Scientist: The target is a bacterial SnoaL-like domain-containing protein.

Target sequence: MERSAFRRAVEAKDLGALIDTFAEDGVLNSPVSFQPFRGRKAIGGLLYVLMDVFEDFHYTDEFEAPNGGMALVFRARVGDREVQGVDLLRFGPGGRVRELTVMIRPLSGLQALTEAVGPRLRTLGVDRRQ

Starting minibinder: SMEPIPLSPEFKSLILEVIEQNSPRARELGDKIRNLLFKGPPPSDEQLEAMRKELAEYLEEVRRQQ

Colleague: All the structures and outcomes here are model predictions, untested by experiment.

Scientist: The first trial is F38E, in the binder's second helix. What happens?

Colleague: Predicted binding is greatly reduced. F38 rests against target R120, T123 and L124. Glutamate forms a salt bridge with R120, but gives up the ring's packing and brings negative charge near target D52, which loses its salt bridge to binder K39. The starting sequence remains the working design.

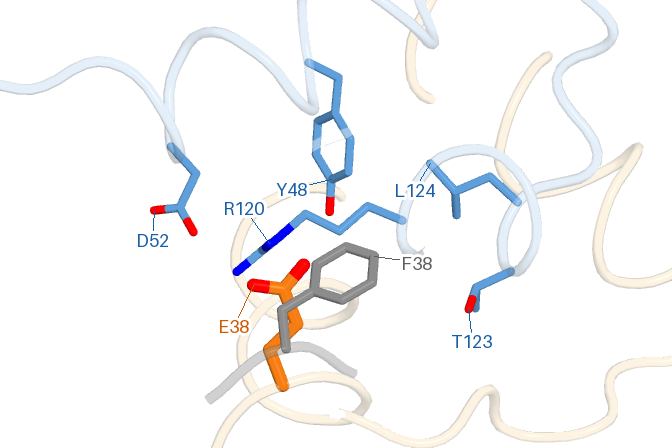
F38E beside target D52, R120, T123 and L124, with the old side chain gray, the new one orange and target residues blue. Dashes in these pictures mark polar contacts in a single prediction; some don't hold up in repeat predictions, and the text doesn't count them.

Scientist: What about E20L, in the first helix?

Colleague: Predicted binding is improved. Glutamate only grazes target I19, R40 and K41, whereas leucine settles against them. Arginine and lysine have nonpolar stems beneath their charged tips, which probably suit leucine. Binder K12 also gains contact with target G125. E20L joins the working design.

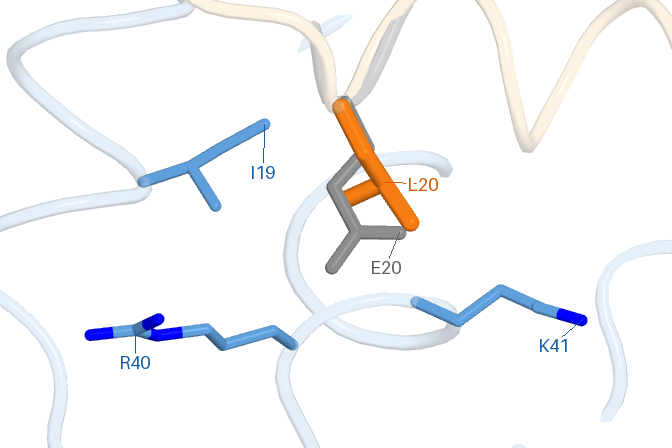
E20L with target I19, R40 and K41.

Scientist: And M2F, near the N-terminus?

Colleague: Predicted binding is essentially unchanged. Methionine lies against target P119, while phenylalanine hardly reaches it. Binder L7 gains contact with target T123, possibly compensating. M2 stays.

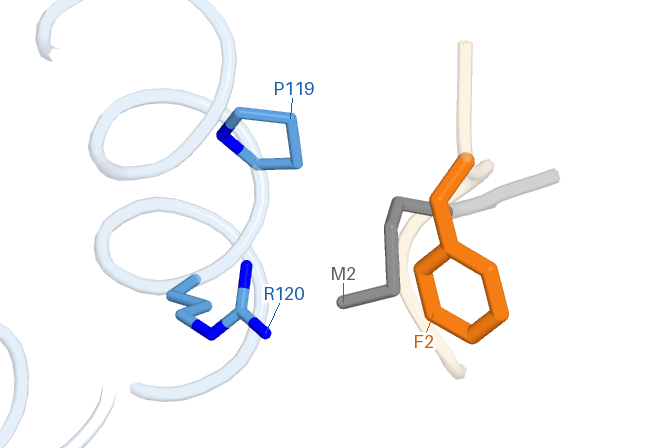
M2F with target P119 and R120.

Scientist: How does L16D fare in the first helix?

Colleague: It scores far below the working design. Aspartate keeps leucine's contact with target K41 and adds a salt bridge to it, but binder R34 loses its hydrogen bond to the backbone of target Y48. Nonpolar bulk seems more useful here than a complementary charge, so L16 stays.

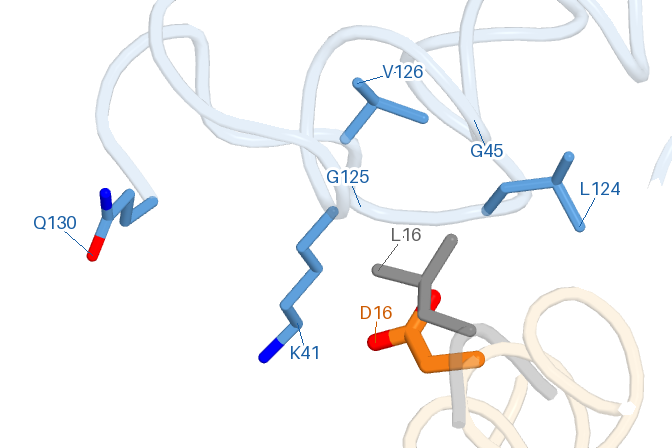
L16D with target K41, G45, L124 and V126.

Scientist: What does G30Q do in the second helix?

Colleague: Predicted binding is stronger. Glycine offers just a backbone hydrogen bond to target Y48. Glutamine preserves that and lays a side chain against the tyrosine, while binder L7 gains contact with target T123. Replacing glycine may also steady the helix. G30Q is carried forward alongside E20L.

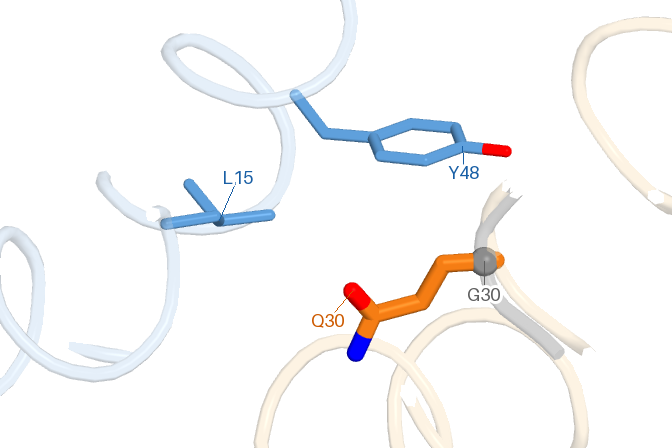
G30Q with target L15 and Y48.

Scientist: Then I33F, a turn further along?

Colleague: That is expected to be a weaker binder. Both side chains touch target Y48, so the contacts don't explain the drop. The larger ring may fit less comfortably. We keep I33.

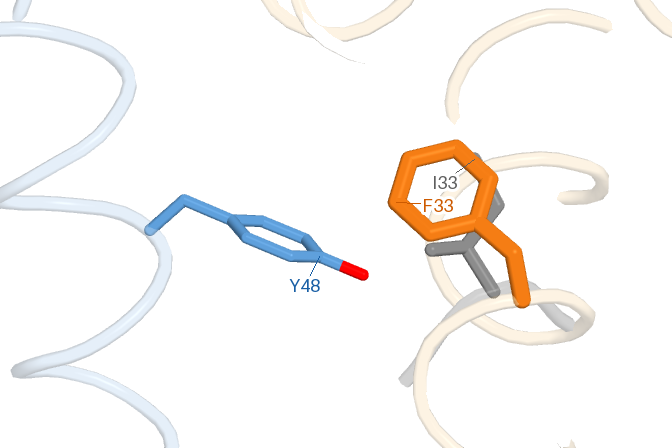
I33F with target Y48.

Scientist: Back at position 30, how does Q30I compare?

Colleague: It scores far below the working design. Isoleucine keeps both interactions with target Y48 and also reaches target L15, and binder N22 gains a hydrogen bond to target D20. Those gains don't account for the result. Perhaps a side chain that branches so close to the backbone sits awkwardly here. Q30 stays.

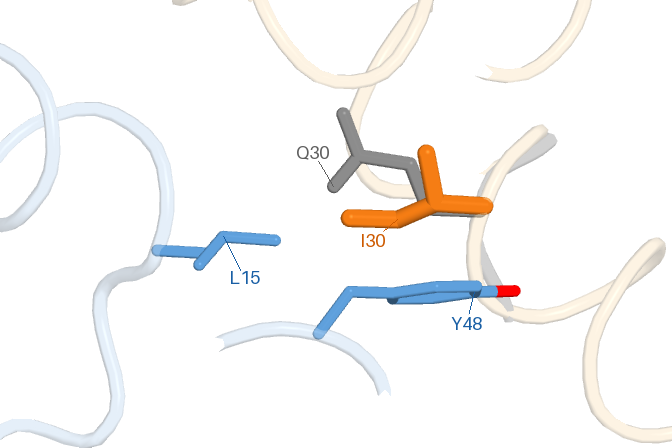
Q30I with target L15 and Y48.

Scientist: What about P4Q, in the N-terminal loop?

Colleague: Predicted binding is about the same. Proline touches target P119 and R122, and glutamine retains only R122. Binder I5 also loses its backbone hydrogen bond to target T123, so this loop appears to tolerate some loosening. P4 remains.

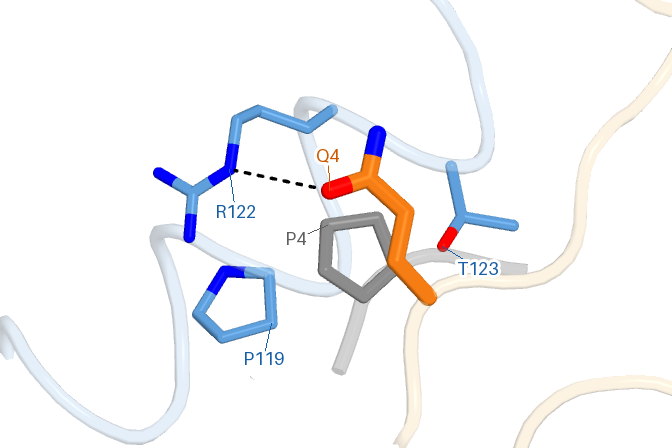
P4Q with target P119, R122 and T123.

Scientist: And F38Q?

Colleague: Predicted binding is much weaker. Glutamine holds on to target R120 but loses phenylalanine's contacts with T123 and L124, and binder L7 comes away from T123 too. Since glutamine is neutral, charge repulsion is unlikely to be the whole story for F38E. Both results suggest a need for a broad hydrophobic side chain, and F38 stays.

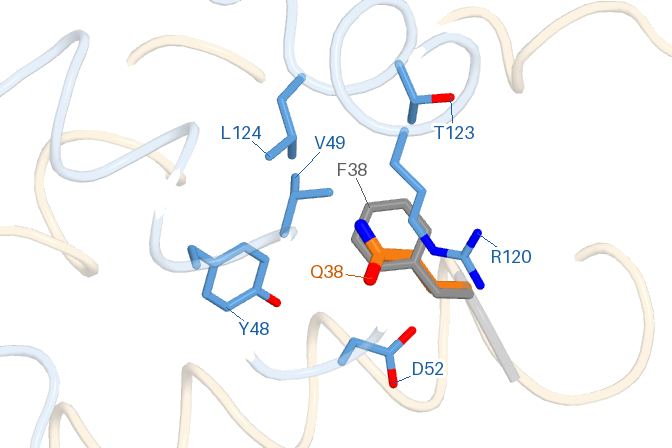
F38Q with target R120, T123 and L124.

Scientist: How about its neighbor in the helix, with L37Q?

Colleague: It scores far below the working design. Leucine only brushes target T123 and L124, and with glutamine the binder cannot be placed reliably, so there are no new contacts to interpret. Leucine might support the binder's own fold, but that is an inference. It stays.

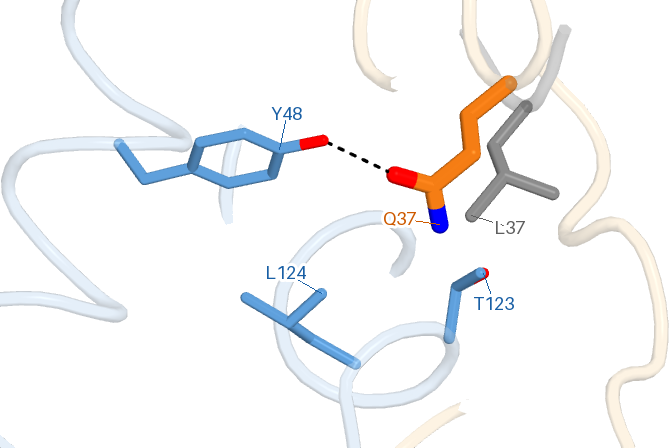
L37Q with target Y48, T123 and L124.

Scientist: What happens with L16D now that Q30 is present?

Colleague: Predicted binding is reduced, though less sharply than before. Aspartate still touches target K41, this time without a salt bridge, and binder I5 loses its backbone hydrogen bond to target T123. Leucine is favored in both backgrounds, so we retain it.

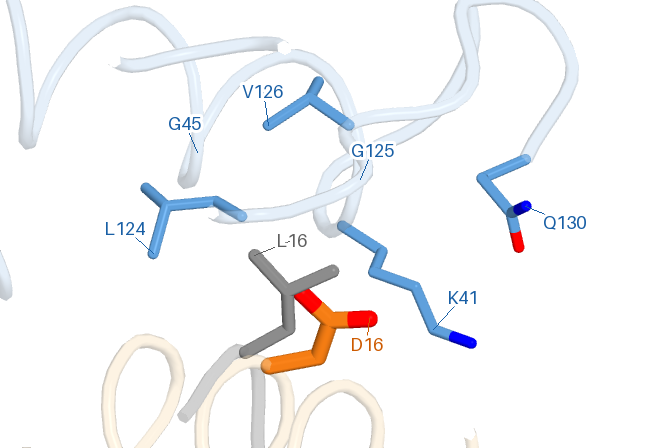
L16D with target K41, G45, L124 and V126.

Scientist: And N22S, in the loop between the helices?

Colleague: It scores level with the working design. Asparagine rests against target G16, and the shorter serine only skims it, suggesting that this contact contributes little. N22 remains.

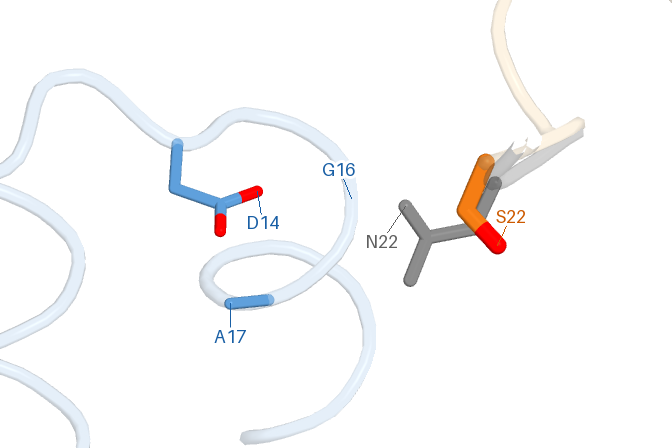
N22S with target D14, G16 and A17.

Scientist: What does L20Y do?

Colleague: It is expected to be a much weaker binder. Tyrosine keeps leucine's contacts with target I19, R40 and K41 and adds hydrogen bonding to the backbone of R40 and K41. The contacts alone don't explain the loss. The ring may be too bulky, or its hydroxyl costly to strip of water. L20 stays.

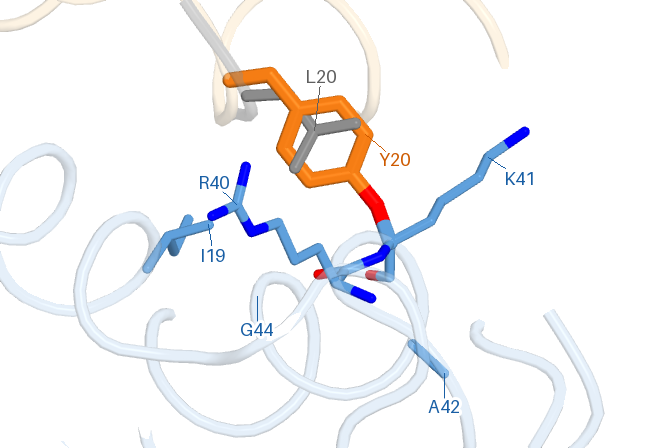
L20Y with target I19, R40 and K41.

Scientist: And tyrosine in the second helix, with L37Y?

Colleague: Predicted binding is greatly reduced. Tyrosine presses more closely against target T123 than leucine does, but binder I5 loses its backbone hydrogen bond there and binder P4 leaves target R122. P4Q loses that same hydrogen bond at no clear cost, so it is probably not the sole cause. Together with L37Q, this suggests that leucine's size and nonpolar character both matter. We keep it.

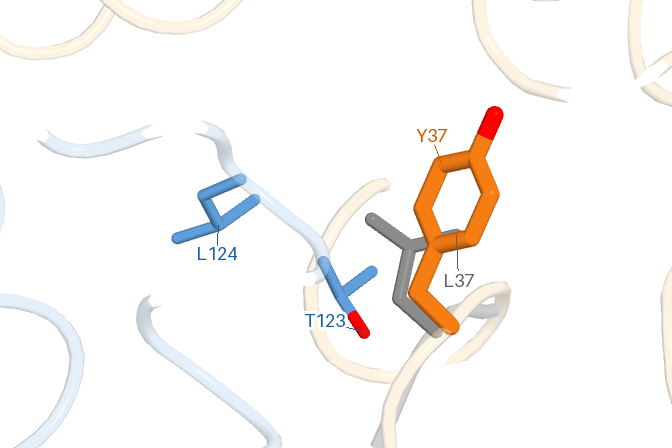
L37Y with target T123 and L124.

Scientist: What about K12Q, in the first helix?

Colleague: Predicted binding is improved. Like lysine, glutamine lies against target L124 and G125, but it also hydrogen-bonds to the backbone of R122 and T123. These sit at the end of a target helix, where free carbonyls can accept bonds from an amide. Removing a positive charge near target arginines may help too, and binder F38 gains contact with target Y48. K12Q enters the working design.

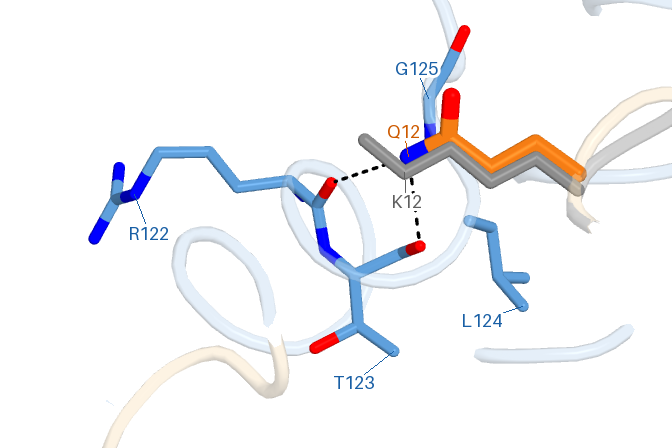
K12Q with target R122, T123, L124 and G125.

Scientist: How does Q30R compare?

Colleague: Predicted binding is effectively unchanged. Arginine keeps the backbone hydrogen bond and the side-chain contact with target Y48. Like glutamine, and unlike isoleucine, it has a flexible, unbranched stem, which may be what this position needs. Q30 remains.

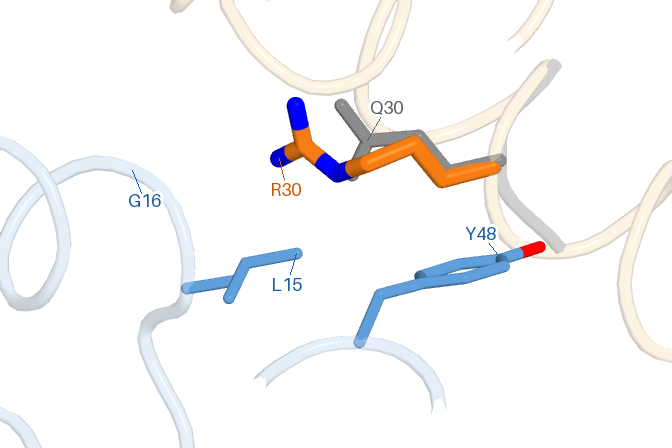
Q30R with target L15, G16 and Y48.

Scientist: And E3A, in the N-terminal loop?

Colleague: It scores about the same as the working design. Neither glutamate nor alanine has more than a glancing contact with target P119, so there is apparently little to gain or lose. E3 stays.

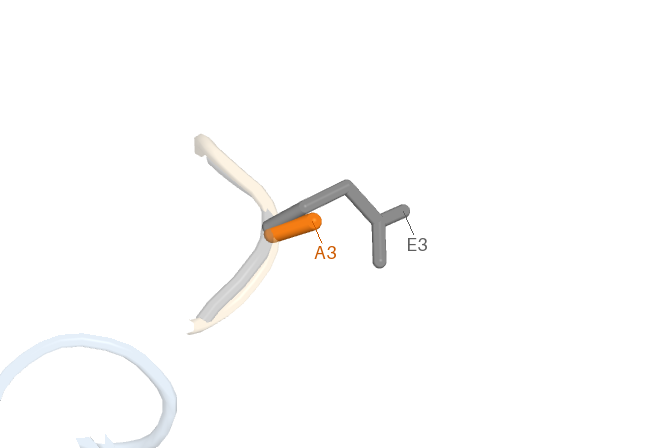
Close-up of E3A, with no target residue near enough to be drawn.

Scientist: What happens with I19V in the binder's first helix?

Colleague: Predicted binding is about unchanged. Valine is a carbon shorter but still meets target G44 and Y48. Binder F38 loses its contact with Y48, without an evident penalty. The binder keeps I19.

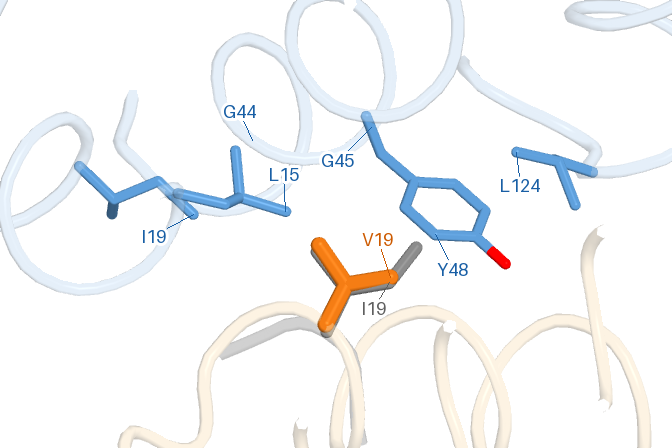
Binder I19V with target G44, G45 and Y48.

Scientist: Which design comes out best overall?

Colleague: The one combining E20L, G30Q and K12Q. It is expected to be a much stronger binder than the starting design, and its interface is predicted with confidence.

Final sequence: SMEPIPLSPEFQSLILEVILQNSPRARELQDKIRNLLFKGPPPSDEQLEAMRKELAEYLEEVRRQQ

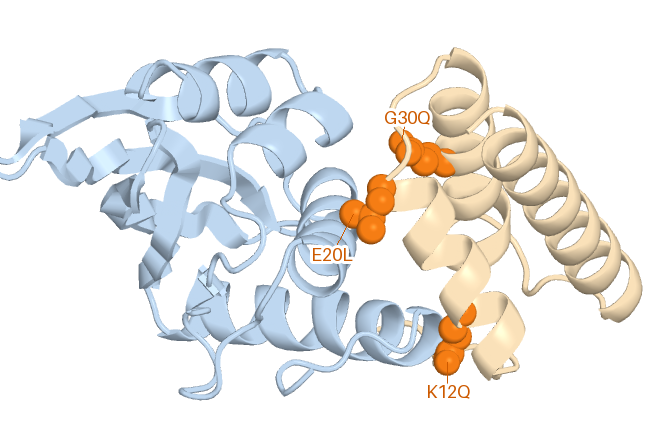
The whole final complex, with the target pale blue, the binder pale orange and the side chains that differ from the start as orange spheres.

Scientist: So what does this target want from a binder?

Colleague: The predictions favor well-fitted nonpolar surfaces with a few precisely placed polar groups. Target Y48 is central, surrounded by binder I19, Q30, I33, R34 and F38. Around it, they favor an aliphatic side chain at binder position 19, glutamine or arginine at 30, and isoleucine over phenylalanine at 33. Binder R34 and K39 form salt bridges with target D52, though no trial substitutes either.

Across target R120, T123 and L124, the preference is for the hydrophobic ring of binder F38, with leucine beside it at 37. Binder Q12 supplies an amide to the backbone of target R122 and T123. At target K41, leucines at binder positions 16 and 20 are favored. Binder positions 2, 3, 4 and 22 tolerate the substitutions tried.

The predictions argue against aspartate at binder position 16, glutamate or glutamine at 38, glutamine at 37, isoleucine at 30, and aromatic rings at 20, 33 or 37. An extra salt bridge or hydrogen bond is not enough to improve predicted binding when the side chain otherwise suits its site poorly.